Client: The target is a polymerase nucleotidyl transferase domain-containing protein from Bacteroidota, possibly just one domain of it.

Target sequence: MRNLIIFDLDKTCLMTNDNSNTFSIIREIVSRILPNSKILLFGSRARKDYSDDSDYDFLIITRETIDIRKKRTLKSVLRKELAQLKIPADILIQSEEEIISKKEITGHILRHVLREGVAL

Starting minibinder: QSERERRRRLVRILREVAREMGLEERFEELARAFMEETGAPEGDPPASEAEAREEAEYFAEFLRRNAQ

Computed backbone of the complex, before any changes:
Amino acid sequence: MRNLIIFDLDKTCLMTNDNSNTFSIIREIVSRILPNSKILLFGSRARKDYSDDSDYDFLIITRETIDIRKKRTLKSVLRKELAQLKIPADILIQSEEEIISKKEITGHILRHVLREGVAL
Amino acid sequence: QSERERRRRLVRILREVAREMGLEERFEELARAFMEETGAPEGDPPASEAEAREEAEYFAEFLRRNAQ
Repeated sequence: MRNLIIFDLDKTCLMTNDNSNTFSIIREIVSRILPNSKILLFGSRARKDYSDDSDYDFLIITRETIDIRKKRTLKSVLRKELAQLKIPADILIQSEEEIISKKEITGHILRHVLREGVAL
Repeated sequence: QSERERRRRLVRILREVAREMGLEERFEELARAFMEETGAPEGDPPASEAEAREEAEYFAEFLRRNAQ
């Protein structure tokens, strides 16, 4: 009986658990391109007030500060790979140092991201 | 949103930054110099306002170094 219940829940979870699979895909791609980084989901998907067509908004937190040219390249690579898997994404990349310096600035988007962000 | 619309949004935000720093009259010169220094013309424009605002922080730092 226990095994039948678990088997049924597993099938149901697989059919209804699309967001969990999506987060696993995001983690895998990001960890390959930006190893040793952390990911915070924010925006409508984190607040759970999204439509199926809503973008995924996430902040990638890196240990070292990355120059603007490399950030643009990394975002382009990440967005292209995720788009091929039907995951439309808006991507911010900030180092731990950048976050520390900016999180206390009134009105800065990082305050919203850090308040509502969900670790993937 | 088209690439053209996303690029117009970026330009608008960068102009805001220049205006807040009292440099709007020099915006075209300074934005061009920024784009050349950082290679922006060859990249995809930011996908969202949040990404454009992130980029604009680099422009503000560029202005502090190069226009004052």

Consultant: Every structure and every change in binding here is a prediction, not a measurement.

Client: Does E51P/E54Y/E55D weaken or strengthen the binder's grip on the target?

Consultant: It weakens the predicted grip greatly, leaving no reliable pose. In the starting design these glutamates, all on the binder's third helix, form salt bridges: E51 with target R79, E54 with target K75 and E55 with target R72. Losing charge probably hurts against so basic a surface, and proline may also disturb the helix.

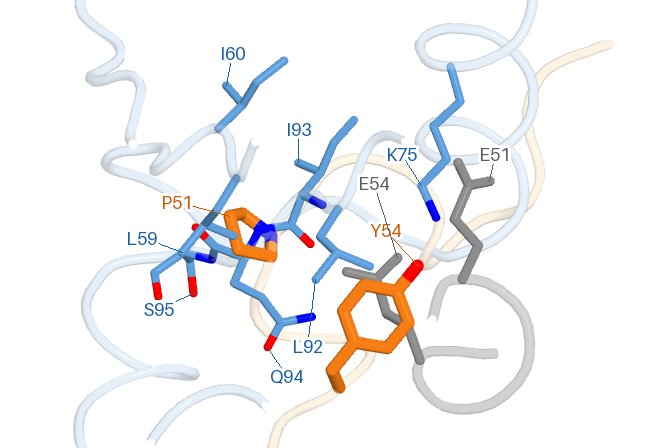
E54Y and E51P overlaid on the earlier pose near target K75, L92 and I93, with old side chains gray, new ones orange and target residues blue. Throughout, dashed lines are the polar contacts of just the one model drawn; some don't hold up in repeat predictions, and the text doesn't count them.

Client: Does A50F/E51F/Y58L make the binder less effective?

Consultant: Yes, far less effective in the prediction, with no dependable placement. Binder Y58, on the third helix, lies against target I68 and K71 and hydrogen bonds to K71, E98 and the I66 backbone. Leucine has no hydroxyl for such bonds. The variant also removes E51's charge and adds bulk at binder position 50, so the blame cannot be assigned.

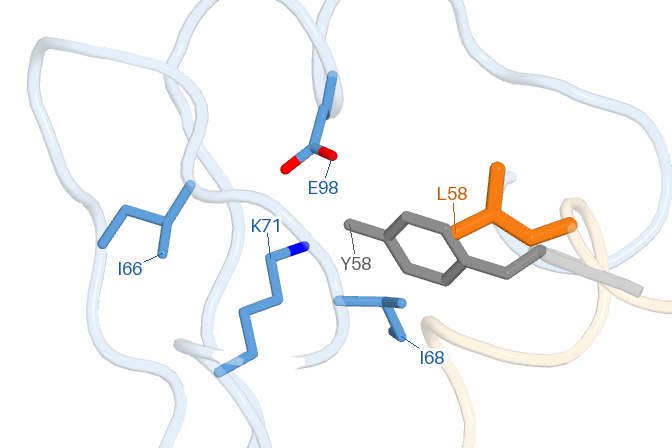
Y58L beside target I66, I68, K71 and E98.

Client: Is the F34W/E51D/E57K variant a stronger binder than the best design so far?

Consultant: No, it is predicted to be much weaker, and its position is uncertain. Binder E57, on the third helix, pairs with target K102 and hydrogen bonds to H108, so lysine there may be repelled. Aspartate keeps E51's charge but shortens its reach, while tryptophan enlarges a second-helix residue that only grazes target I68 and R72.

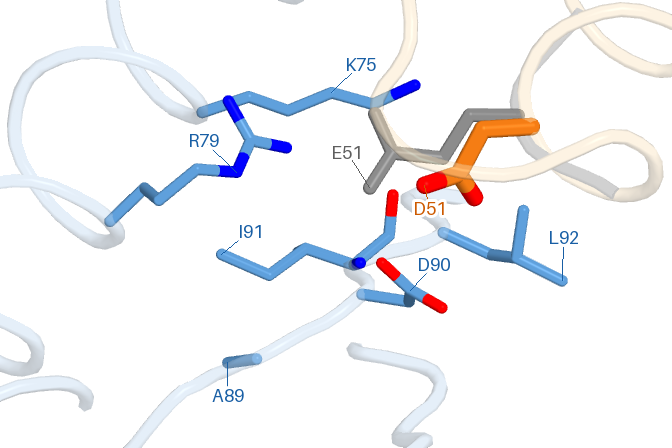
E51D overlaid on the earlier pose near target K75, R79, D90 and I91.

Client: Does S48A/E54K improve binding, or is it a liability?

Consultant: It's a major predicted liability, with no convincing complex. Besides pairing with target K75, binder E54 rests on L92 and hydrogen bonds to Q94 and the I93 backbone. Lysine reverses the charge and cannot accept those bonds. That seems likelier to matter than trimming binder S48, a loop residue against target D90.

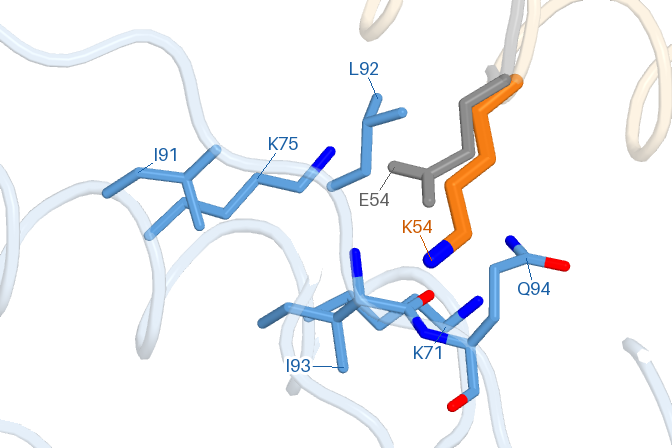
E54K overlaid on the earlier pose near target K75, L92, I93 and Q94.

Client: Would D44Y/E55A loosen or tighten the grip?

Consultant: The modelled grip is far looser, and no pose is trustworthy. Alanine gives up binder E55's salt bridge to target R72 and probably its packing against I68. Binder D44, in a loop, only brushes target S76, but replacing it removes more negative charge from a binder facing a positive surface.

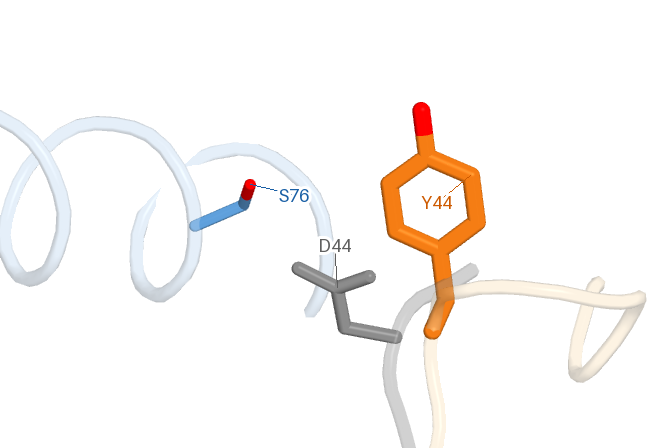
D44Y overlaid on the earlier pose near target S76.

Client: Does F34Q/E57Q leave the binder less effective?

Consultant: Yes, it is expected to be much less effective, with its docking unresolved. Glutamine matches binder E57 in size and can hydrogen bond, but cannot form the salt bridge to target K102. Making binder F34 polar could also disturb the binder's own packing, so this does not isolate the charge.

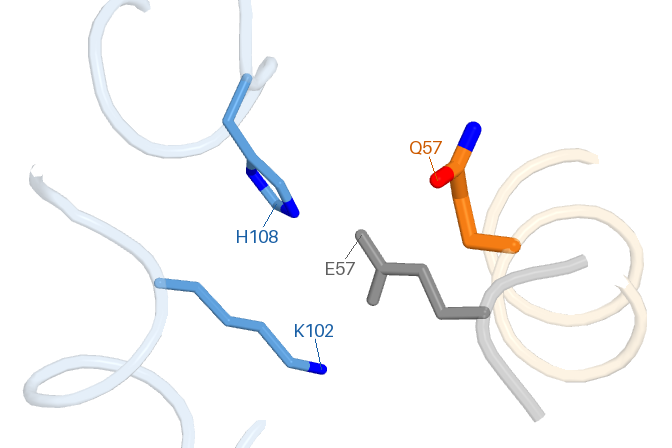
E57Q overlaid on the earlier pose near target K102 and H108.

Client: Is E36S/T38V/Y58K stronger than the best design so far?

Consultant: No, far weaker by prediction, with no clear binding mode. Binder T38, on the second helix, touches target I68 and hydrogen bonds to R72 through both backbone and side chain. Valine keeps the shape but lacks the hydroxyl. Y58K trades a ring for a positive charge beside target K71, while binder E36 hardly reaches target R69.

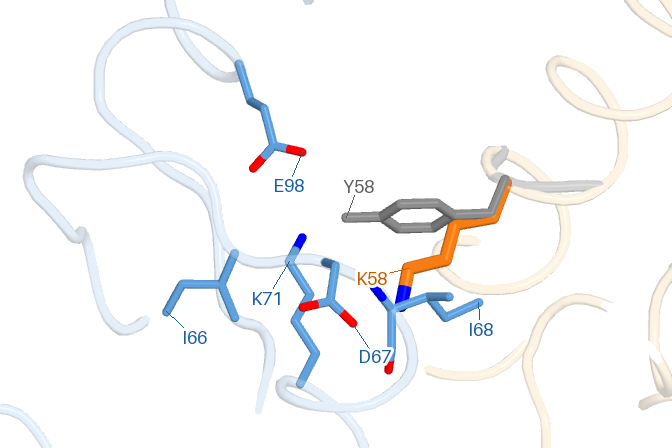
Y58K overlaid on the earlier pose near target I66, I68, K71 and E98.

Client: Is A40H/E54Q an improvement or a liability?

Consultant: A predicted liability. Binder Q54 keeps the contacts with target L92 and the I93 backbone, but the K75 salt bridge becomes a hydrogen bond and the Q94 bond disappears. Binder Y58 also loses its packing on target K71 and its bond to the I66 backbone. The new loop histidine settles against target R72, apparently without making up for these losses.

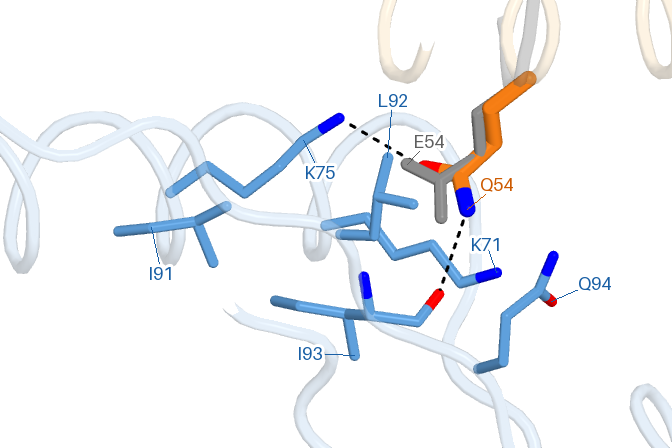
E54Q beside target K75, L92, I93 and Q94.

Client: Does F34I/A50E/Y58W weaken or strengthen the grip?

Consultant: It weakens the computed grip. The pose shifts, and binder W58 keeps the contact with target I68 but none of tyrosine's hydrogen bonds. Binder E50 reaches target I109 but sits near the acidic D57 and D90, which probably repel it. Binder I34 makes no lasting contact, T38 leaves target I68, and binder E57 loses target K102.

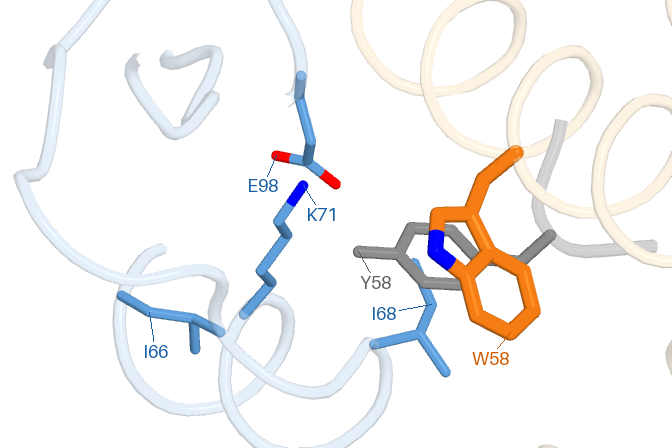
Y58W beside target I66, I68, K71 and E98.

Client: Does F34S/A50F make the binder less effective?

Consultant: Yes, the prediction is far poorer and offers no credible pose. Binder F34 and A50 touch the target only lightly, A50 at L92 and I109, so lost contacts explain little. Phenylalanine may crowd position 50, or serine may leave a hole in the binder's own packing.

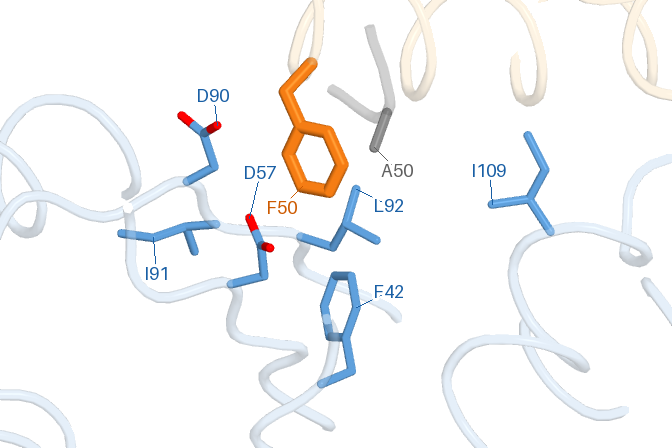
A50F near target D57, D90, L92 and I109.

Client: Is A50F/E51I/E57Y a stronger binder than the best design so far?

Consultant: No, it is modelled as much weaker, with no settled placement. The binder loses the charges that pair with target R79 and K102, and isoleucine cannot reproduce E51's hydrogen bond to the target I91 backbone. Added hydrophobic bulk seems a poor exchange here.

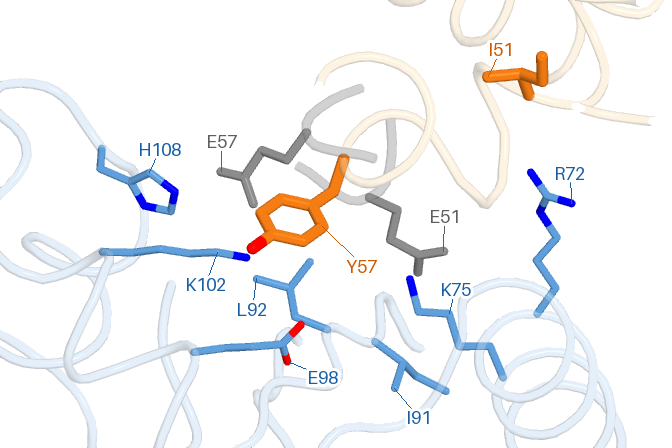
E51I and E57Y overlaid on the earlier pose near target K75, I91, K102 and H108.

Client: Does E37D/E54M/E55D improve binding, or is it a liability?

Consultant: It's a predicted liability. Binder M54 nestles against target L92, Q94, H108 and L110, but loses glutamate's salt bridge and hydrogen bonds. Binder E51 picks up target K75 and L92 while letting go of I91, and binder A47 leaves target R79. Binder D55 still pairs with target R72 but no longer touches I68, and D37 gains a backbone hydrogen bond to target R69. The new contacts apparently do not repay the old.

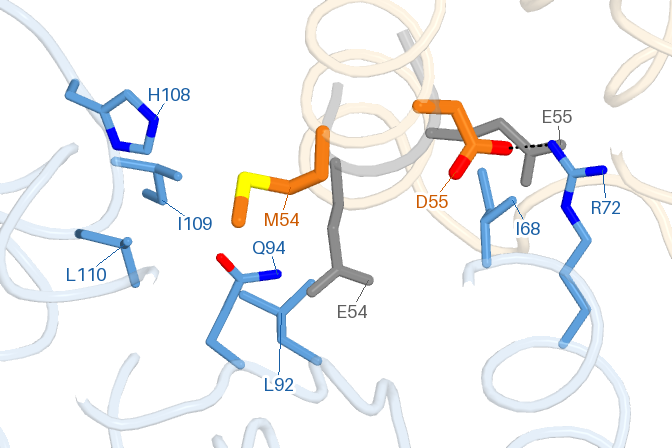
E54M and E55D among target I68, R72, L92, Q94 and H108.

Client: What does E37W/E57W do to the grip?

Consultant: It sharply weakens the predicted grip, and the binder cannot be placed with confidence. Tryptophan cannot replace binder E57's salt bridge to target K102. Binder E37, on the second helix, only skims target R69, but a bulky neutral ring may also suit that basic patch poorly.

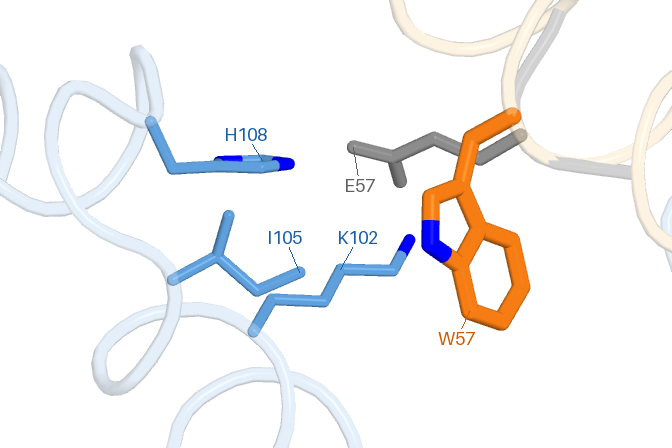
E57W near target K102, I105 and H108.

Client: Does E51F/E55F render the binder less effective?

Consultant: Yes, far less effective as computed, with no reliable complex. Both glutamates touch target isoleucines, I91 and I68 respectively, which might seem to invite aromatic rings. But they also pair with target R79 and R72, and losing those salt bridges probably matters more.

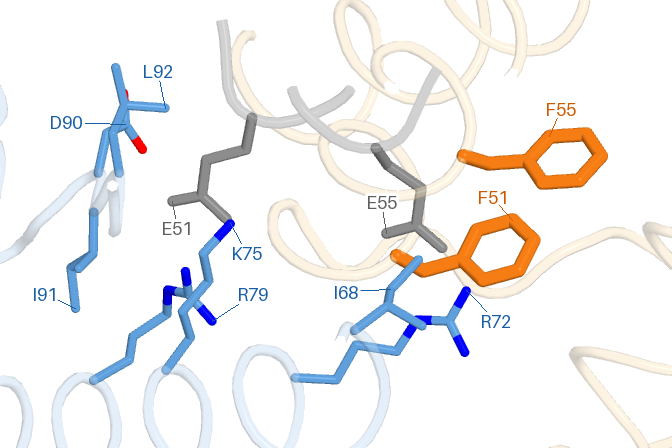
E51F and E55F overlaid on the earlier pose near target I68, R72, R79 and I91.

Client: Is T38D/A47R stronger than the best design so far?

Consultant: No, it is expected to be much weaker, and its pose is in doubt. Binder A47, in a loop, sits against target R79, so arginine may bring both crowding and repulsion. Aspartate at 38 could in principle pair with target R72, but lacks threonine's methyl group for packing against I68.

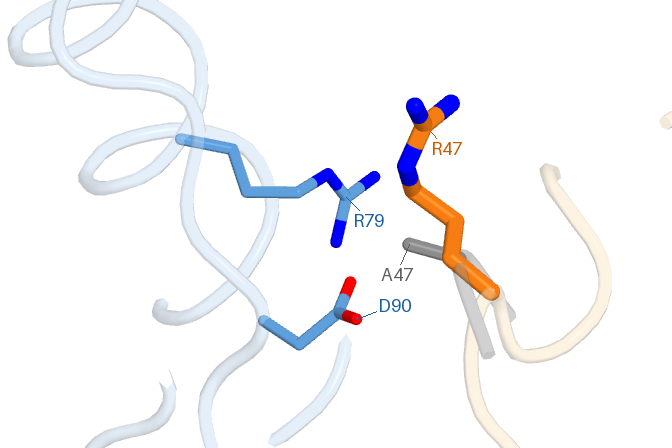
A47R near target R79 and D90.

Client: Does T38D/E51N/E54D help binding or hinder it?

Consultant: It's a large hindrance in the prediction, with no dependable pose. Binder positions 51 and 54 stay polar but become shorter, and 51 loses its charge. They may no longer reach both the target's basic side chains and its backbone at I91 and I93. T38D alters the contact with target I68 and R72 too, so length alone is not isolated.

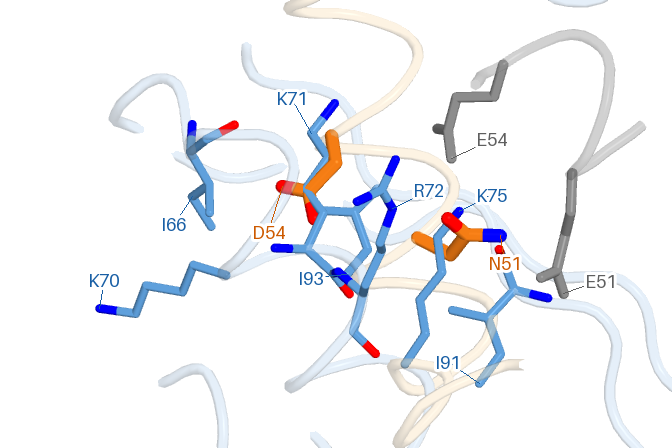
E51N and E54D overlaid on the earlier pose near target K75, I91 and I93.

Client: Does E3R/E25P/G43S weaken or strengthen the grip?

Consultant: It strengthens the predicted grip, so this becomes the best design so far and its edits carry forward. None of these binder positions had a lasting target contact. Now S43 just brushes target R72, while R3 on the first helix and P25 in a loop still make none. The contacts hardly explain the gain, though proline and the loss of glycine may stiffen the loops.

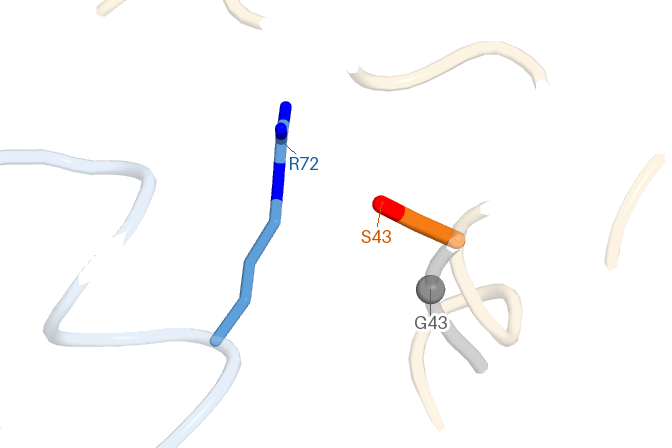
G43S beside target R72.

Client: On that design, does E37Q/E54D/Y58E make the binder less effective?

Consultant: Yes, it is predicted to be far less effective, with no convincing placement. Binder E37 now makes a backbone hydrogen bond to target R69, which glutamine could in principle keep. Likelier causes are the shorter reach of binder D54 toward target K75 and I93, and the loss of Y58's ring against target I68 and K71.

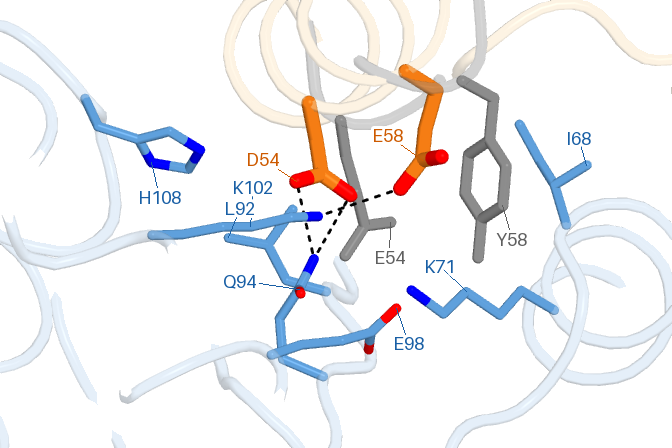
E54D and Y58E near target I68, K71, L92, Q94 and E98.

Client: Is I13V/M35L a stronger binder than the best design so far?

Consultant: Yes, stronger by prediction, and both edits are kept. Binder position 13, on the first helix, has no lasting target contact before or after. On the second helix, M35 had none and L35 only grazes target R72. Such conservative edits may adjust the binder's internal packing, but the contacts do not settle it.

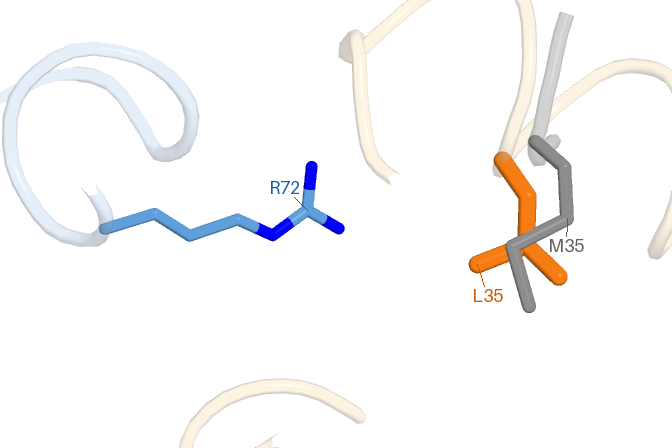
M35L beside target R72.

Client: Which design is best overall?

Consultant: The one carrying E3R/I13V/E25P/M35L/G43S, predicted to bind far better than the start and with a confidently modelled interface.

Final sequence: QSRRERRRRLVRVLREVAREMGLEPRFEELARAFLEETGAPESDPPASEAEAREEAEYFAEFLRRNAQ

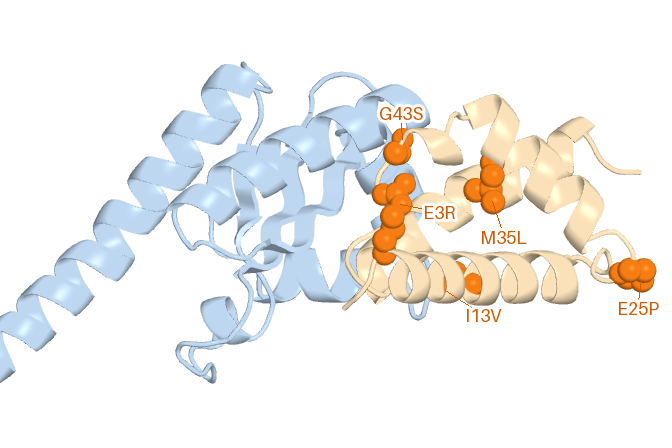
The final complex, with the target pale blue, the binder pale orange and the side chains that differ from the start as orange spheres.

Client: What does this target want from a binder?

Consultant: The predictions favor glutamates along the binder's third helix, long enough to combine salt bridges with packing. In the final design, E51 pairs with target K75 and R79, E54 with K71 and K75, E55 with R72, and E57 with K102. E51 and E54 also hydrogen bond to the backbone of a target strand, at I91 and I93.

Around target I68, they favor binder Y58 and T38, which each combine packing with hydrogen bonding, supported by F34. In the binder's loop, E42 pairs with target R69, and the small S43, A47 and S48 fit against target R72, R79 and D90.

They disfavor variants that neutralize, reverse or shorten the third helix's interface glutamates, replace Y58 or T38, or put bulk or negative charge at binder position 50. Since edits always came in groups, each position's share remains an inference. The predicted gains come from keeping the main contacts and making modest edits at the edge of the interface or away from it.